A phenylalanine sat in a loop just ahead of the active-site cysteines of the target, glutaredoxin 1 from Pseudomonadota. The binder facing it was an antibody Fv. No design was made or tested in the laboratory; all structures and outcomes were computed.

Target: MITVYTKDFCPFCVQAKKQLDTMGFEYKEINIEADAKTRNWLIEQGHRTMPQIYHNGKLLVEGGAQGLAKLTEDEIRTLTGEFDFDISMKL

Starting design: VH: QVQLQESGGDLVKPGGSLRLSCAASGFSISDYGMNWVRQAPGKGLEWLSSIIIIFNMINYADSVKGRFTISRDNAKNSLYLQMNSLRAEDTAVYYCARAELTEDDVLVIDYWGQGTLVTVSS VL: QSALTQPPSASGSPGQSVTISCTGTSSDVGKLRYVSWYQQHPGKAPKLMIYEVSKRPSGVPDRFSGSKSGNTASLTVSGLQAEDEADYFCSSLATAVTFVFGGGTKLTVL

Computed backbone of the complex, before any changes:
């Protein structure tokens, strides 16, 4: 499950969500304005900006929306969905 | 020095069309949000439209959606507003305005042009 | 759309302080998160005086200050000078990428 951590009035957050929507990925959005516990956790992870994009509790990409924009659909699929199928394909 | 210069304001009849231009200097419009804002006589400011090239986004206020089209020419460093189906209530000074991301990654309009007057009258 | 309400006028004498209010409509809490203030002299372009409620751009004197309490933002002009006579507009982000403006306040220096 991809999780996009967002804040209010965030153009980069809009960009990241549009990219995932256009590519057809499902994701959960967590807006930190209403969630001080999650905001503090993100600060503890060293994040100072939004969005941050995670998959199953691990950082999907460095650099938030700009980092995500550098990834192709196939690269994101590899990072999120290919772990269950990749072993036989490396040959 | 940031400069914005609007042109193309004129007297037009209701139902007519007009194209406004804004020449930018001292910065590249590709790096900023560019906006159109108008001010009717004796009234406040009304945001109309933006084009934010780095986010590949175009937005319109409901009052002009479907009638006005924002565009740009990066090579000429210029912003445009095509205005169709003009109405008397579109009479205003039209400003070109630059928006920048603050240190908190939120947009703020930081520089404005001098404006160009559009009068829509019978 | 009546997103932001300002008094139509304000006045003060040289050396005094004047405060101009900008009130959001009910339930529009986000509209006052990132408030900006603009000064506009007659026939001139608006100039950014305050952004993000209380921050001053470089070159704006510190006698201009901004604050917010509840659903009302305020611009305070201290040490009022004749050149401060102008129209003042508040604005806020309506969405991440769209703006709304107040109706403006004409500040007169007596």
């Amino acid at each position: 499950m991809i999780t996009v951590y967002t804040k209010d009035f965030c153009p980069f957050c809009v960009q990241a969500k549009k990219q995932l929507d256009t590519m057809g990925f499902e994701y959960k959005e967590i807006n930190i304005e209403a969630d001080a516990k999650t905001r503090n956790w993100l600060i503890e992870q060293g994040h100072r900006t939004m969005p941050q994009i995670y998959h199953n509790g691990k950082l999907l990409v460095e650099g938030g929306a700009q980092g995500l924009a550098k990834l192709t659909e196939d690269e994101i699929r590899t990072l999120t969905g290919e772990f269950d199928f990749d072993i036989s394909m490396k040959l | 020095q940031v400069q914005l210069q609007e042109s193309g304001g004129d007297l037009v009849k209701p139902g007519g069309s007009l194209r406004l231009s804004c020449a930018a200097s001292g910065f590249s419009i590709s790096d900023y949000g560019m906006n159109w804002v108008r001010q009717a006589p004796g009234k406040g400011l009304e945001w109309l439209s933006s084009i934010i090239i780095i986010f590949n986004m175009i937005n319109y206020a409901d009052s002009v959606k479907g009638r006005f089209t924002i565009s740009r020419d990066n090579a000429k460093n210029s912003l445009y507003l095509q205005m169709n189906s003009l109405r008397a209530e579109d009479t205003a000074v039209y400003y070109c305005a630059r928006a920048e991301l603050t240190e908190d990654d939120v947009l703020v309009i930081d520089y404005w042009g001098q404006g160009t007057l559009v009068t829509v009258s019978s | 759309q009546s997103a932001l309400t300002q008094p139509p006028s304000a006045s003060g004498s040289p050396g005094q302080s004047v405060t101009i209010s900008c009130t959001g409509t009910s339930s529009d809490v986000g509209k006052l998160r990132y408030v900006s203030w603009y000064q506009q002299h007659p026939g001139k372009a608006p100039k950014l005086m305050i952004y993000e409620v209380s921050k001053r751009p470089s070159g704006v004197p510190d006698r201009f200050s901004g604050s917010k309490s509840g659903n009302t933002a305020s611009l305070t002009v201290s040490g009022l000078q004749a050149e401060d006579e102008a129209d003042y507009f508040c604005s806020s982000l309506a969405t991440a990428v769209t703006f709304v403006f107040g109706g403006g306040t004409k500040l007169t220096v007596l």

Binder residues carry H: (heavy) or L: (light), target residues have no prefix, and numbering is sequential along each chain. That phenylalanine, F9, formed a nonpolar patch with C10, P11, F12 and V14, bordered by K7, D8, Q15 and E33. Each trial modified the incumbent, the best design so far.

## Trial 1: CDR-H1 and CDR-L1

H:S28T with L:K31R was computed to be about flat for binding, so the starting design stayed. Neither residue at H:28 held a target contact, while L:31 traded a glancing touch on F9 for one on D8. These conservative substitutions probably lay too far out to matter.

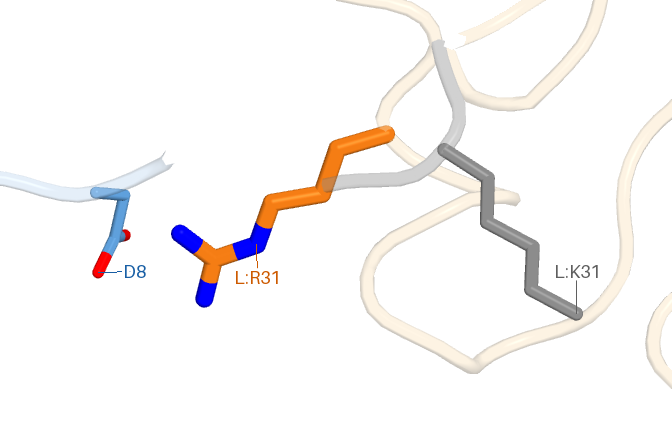
L:K31R near D8, with the old binder laid onto the new pose (old side chain gray, new orange, target residues blue). In every panel, a dashed line is a polar contact in that particular model; the description keeps to bonds found in a majority of the models.

## Trial 2: CDR-H3 and CDR-L3

With H:L107F and L:L93P introduced, predicted affinity rose, and both were kept. Like the leucines they replaced, H:F107 lay against P11 and L:P93 against F9. Each now paired a proline with an aromatic ring, often a favorable arrangement, though neither substitution was tested alone.

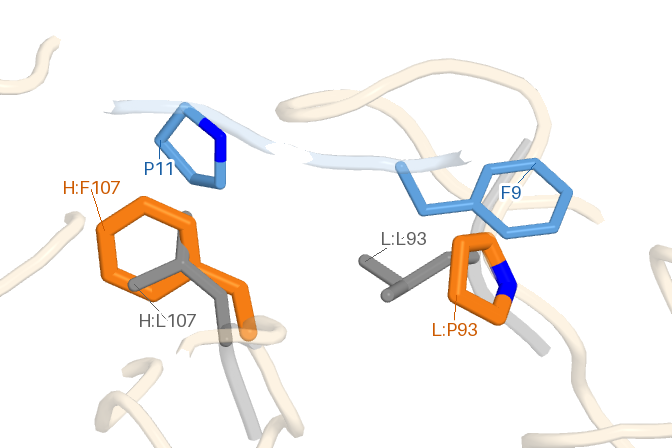
H:L107F and L:L93P with F9 and P11.

## Trial 3: CDR-H3

H:L101F with H:D104S was expected to bind far more poorly and was discarded. The phenylalanine added P11 to the leucine's F12 contact, and the serine preserved a backbone hydrogen bond to K7. H:V106 gained F9 and L:R33 packed against E33, but H:D105 left F12. Removing a negative charge near K7 may have outweighed the added packing.

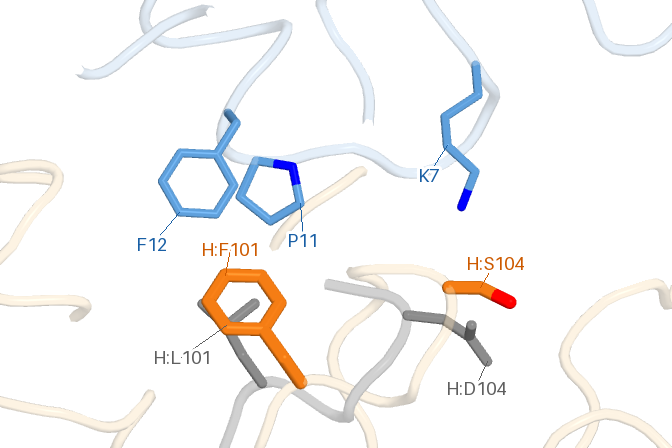
H:L101F and H:D104S with K7, P11 and F12.

## Trial 4: CDR-H3 and CDR-L1

In this binder, H:D105G with L:L32P sharply reduced predicted binding. The aspartate had rested against F12, whereas glycine only grazed K7 and F9 through P11. L:32 had no lasting target contact in either form, but proline could have distorted its loop. The incumbent stood.

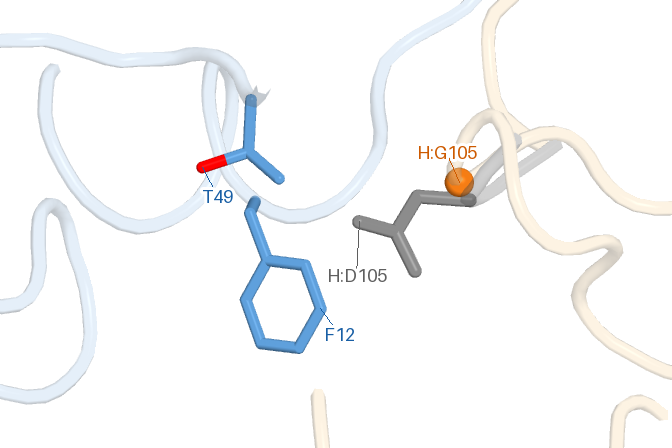
H:D105G with F12 and T49.

## Trial 5: CDR-L1

Computed against the incumbent, L:R33Y with L:Y34F was strongly negative for binding and was dropped. L:R33 had formed a salt bridge with E33, and L:Y34 had leaned on F9. The variant could not be placed reliably, so the loss of charge pairing was only a plausible cause.

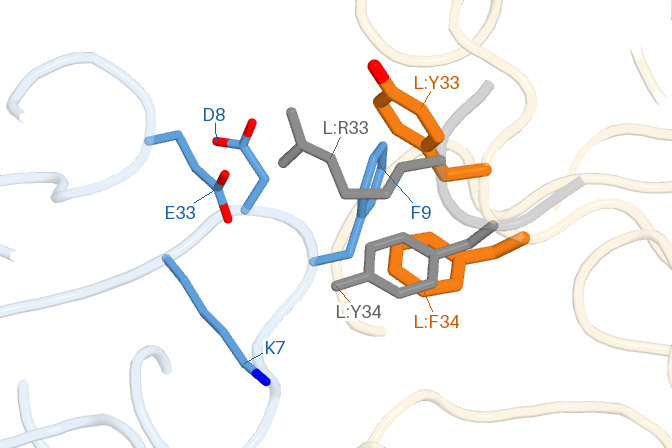
L:R33Y and L:Y34F with K7, D8, F9 and E33.

## Trial 6: CDR-H3 and CDR-L3

With H:F107K and L:A94V introduced, predicted affinity fell steeply, and neither was kept. H:F107 had covered P11, while L:A94 had merely brushed F9. No dependable model of the new complex emerged, but a charged lysine would probably suit the nonpolar proline less well than leucine or phenylalanine had.

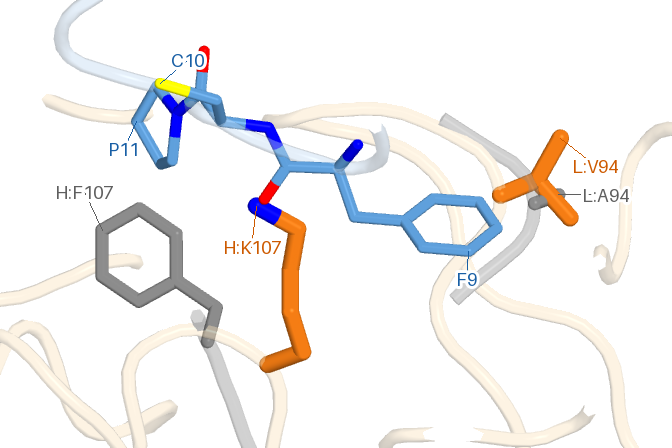
H:F107K and L:A94V laid onto the earlier pose, with F9, C10 and P11.

## Trial 7: CDR-H2 and CDR-H3

H:F55Y with H:D104N was predicted to give much poorer binding and was rejected. H:55 still met P11, F12 and Q15, and H:104 kept its backbone hydrogen bond to K7, so the contacts did not explain the decline. Burying a hydroxyl or removing a charge might have contributed.

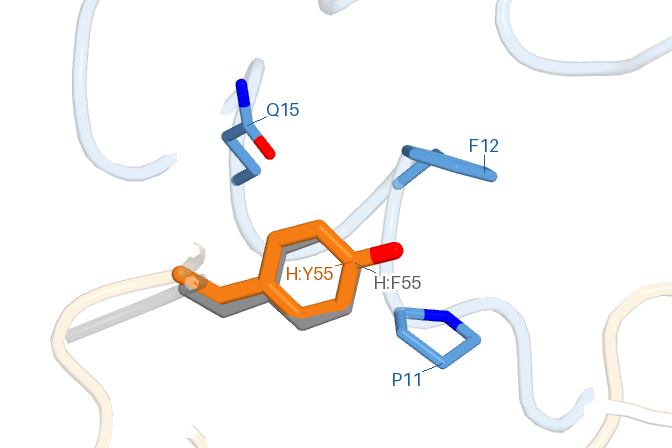
H:F55Y with P11, F12 and Q15.

## Trial 8: CDR-L1 and CDR-L3

L:G30R with L:V97Y boosted predicted binding and became the incumbent. Where glycine had skimmed F9, arginine formed a salt bridge with D8 and lay along E33. Where valine had hardly reached P11, tyrosine covered both P11 and V14. L:Y34 also gained a hydrogen bond to E33, while H:M57 lost V14. Both charge pairing and wider nonpolar coverage plausibly helped.

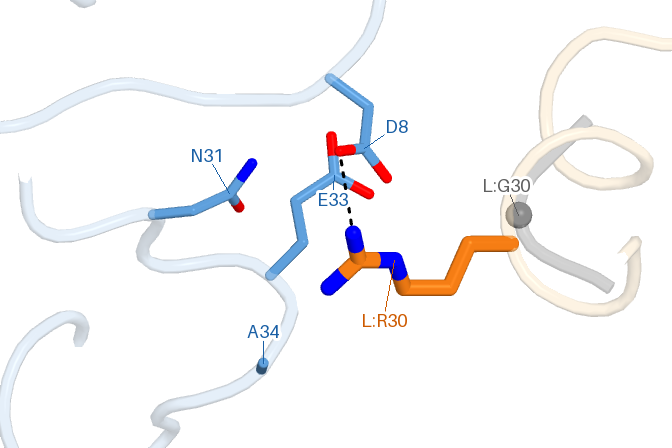
L:G30R with D8, N31, E33 and A34.

## Trial 9: CDR-L3

The reversions L:P93L and L:Y97V were computed to be negative for binding and were not adopted. Leucine still met F9, but valine held only P11. H:M57 regained V14 and H:N56 made a backbone hydrogen bond to K18, yet H:L101 lost P11, L:K31 lost F9, and L:Y34 lost its bond to E33. At least one of L:P93 and L:Y97 therefore appeared useful.

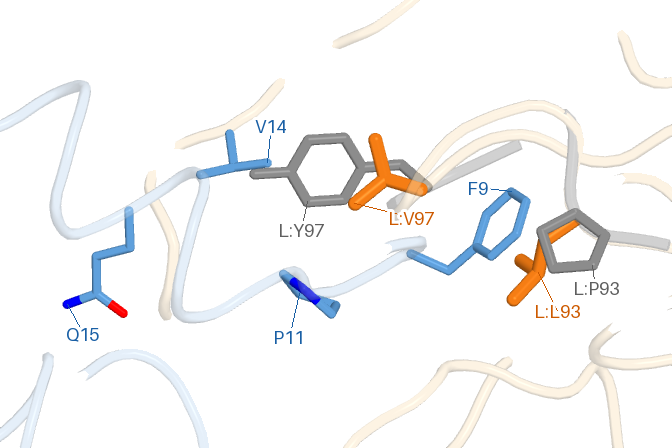
L:P93L and L:Y97V with F9, P11, V14 and Q15.

## Trial 10: CDR-H2 and CDR-L1

With H:F55L and L:R33Y introduced, modelled affinity dropped far below the incumbent's. Leucine retained the contacts with P11, F12 and Q15. Tyrosine removed a positive charge near R39, but gave up the E33 salt bridge for a faint touch. That loss, or the missing aromatic ring at H:55, could have been responsible.

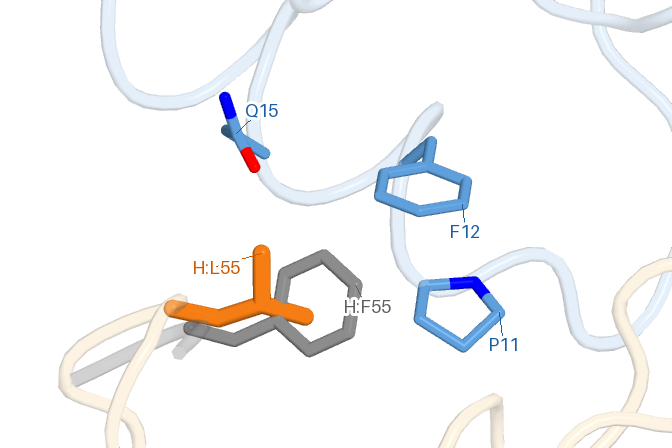
H:F55L with P11, F12 and Q15.

## Trial 11: CDR-H2 and CDR-L3

H:F55Y with L:T95Y was expected to bind much more weakly and was set aside. H:F55 had spanned P11, F12 and Q15, and L:T95 had just reached F9. Either tyrosine might have crowded the interface, but the variant's placement was too uncertain to tell.

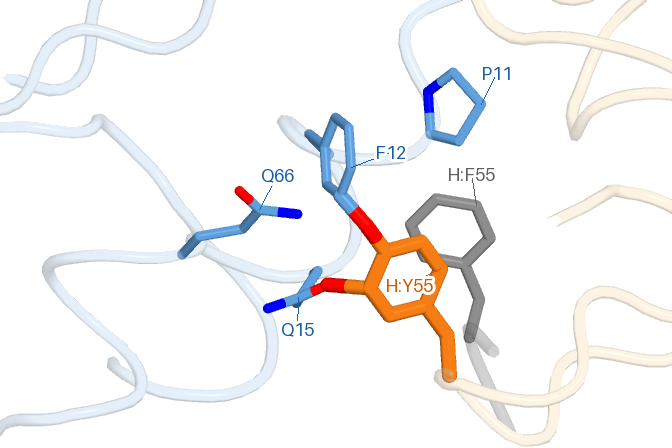
H:F55Y with P11, F12, Q15 and Q66.

## Trial 12: CDR-H3 and CDR-L1

H:V106W with L:R33Q greatly reduced predicted binding, leaving the incumbent in place. Valine had lightly touched K7, D8 and F9, where tryptophan may not have fitted, and neutral glutamine could not reproduce the E33 salt bridge. Without a trustworthy pose, both explanations remained tentative.

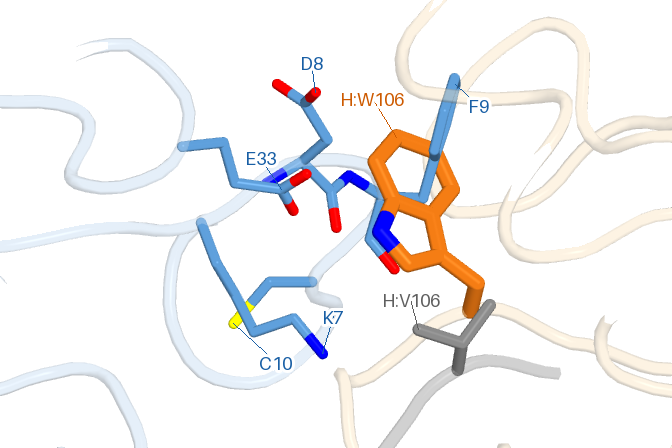
H:V106W laid onto the earlier pose, with K7, D8, F9, C10 and E33.

## Trial 13: CDR-H2 and CDR-L1

The computed effect of H:N56L with L:R30E was strongly negative, and both were discarded. H:56 lost its slight contact with K18, and L:30 no longer engaged D8 or E33. Those two acids had accommodated arginine and probably repelled glutamate.

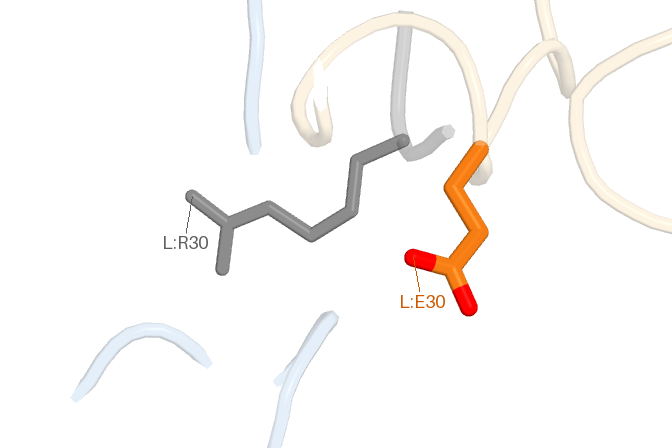
L:R30E, with the old binder laid onto the new pose and no target residue close enough to draw.

## Trial 14: CDR-H3 and CDR-L1

With H:D104N and L:Y34F introduced, predicted affinity fell sharply, and the incumbent remained. Phenylalanine kept F9 but, lacking the hydroxyl, lost hydrogen bonds to K7 and E33. Asparagine kept the backbone bond to K7 without aspartate's charge, and H:L101 slipped off P11. Weaker polar interactions around K7 offered a likely explanation.

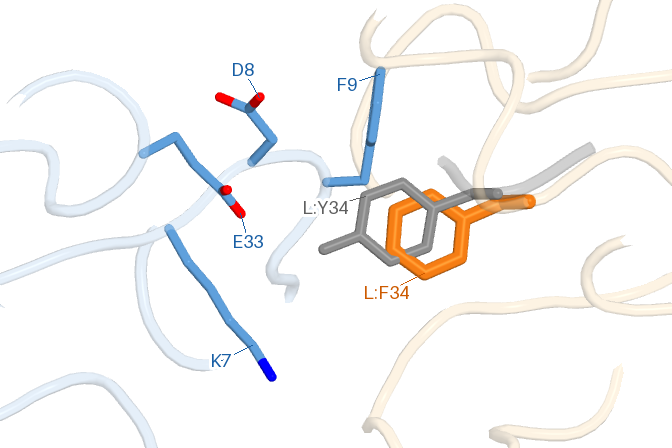
L:Y34F with K7, D8, F9 and E33.

## Trial 15: CDR-H3 and CDR-L1

H:D105G with L:K31R was predicted to bind better, and both were kept. Glycine exchanged packing against F12 for light contact with F9, C10 and P11, while arginine lay against F9 as lysine had. H:V106 settled onto F9 and L:Y34 onto E33, perhaps because glycine let CDR-H3 adjust. The decline in trial 4 thus probably reflected L:L32P or the earlier sequence background.

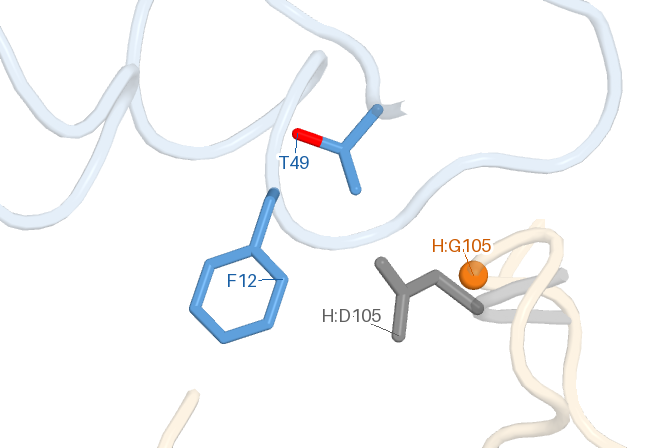
H:D105G with F12 and T49.

## The resulting design

The best design carried H:D105G, H:L107F, L:G30R, L:K31R, L:L93P and L:V97Y, and was predicted to bind far better than the start.

Final design: VH: QVQLQESGGDLVKPGGSLRLSCAASGFSISDYGMNWVRQAPGKGLEWLSSIIIIFNMINYADSVKGRFTISRDNAKNSLYLQMNSLRAEDTAVYYCARAELTEDGVFVIDYWGQGTLVTVSS VL: QSALTQPPSASGSPGQSVTISCTGTSSDVRRLRYVSWYQQHPGKAPKLMIYEVSKRPSGVPDRFSGSKSGNTASLTVSGLQAEDEADYFCSSPATAYTFVFGGGTKLTVL

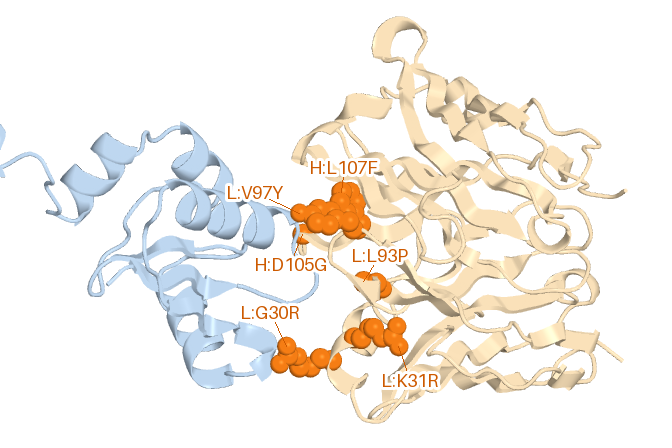
The final complex, with the target pale blue, the binder pale orange and side chains that differ from the start as orange spheres.

The predictions favored ring-shaped side chains over the nonpolar patch: H:F55 across P11, F12 and Q15, H:F107 on P11, L:Y97 on P11 and V14, and L:P93 and L:Y34 on F9. H:L101, H:V106, L:R31 and L:A96 completed the packing. Around the rim, they favored complementary polar groups: L:R30 for D8, L:R33 for E33, H:D104 near K7, and the L:Y34 hydroxyl for K7 and E33.

Because substitutions came in pairs, individual blame remained an inference. Even so, the predictions argued against removing or reversing those rim charges, deleting that hydroxyl, replacing H:F55 with tyrosine or leucine, or putting lysine at H:107. Proline at L:32 and extra bulk at H:101, H:106, L:94 or L:95 likewise appeared only in designs predicted to bind much more weakly.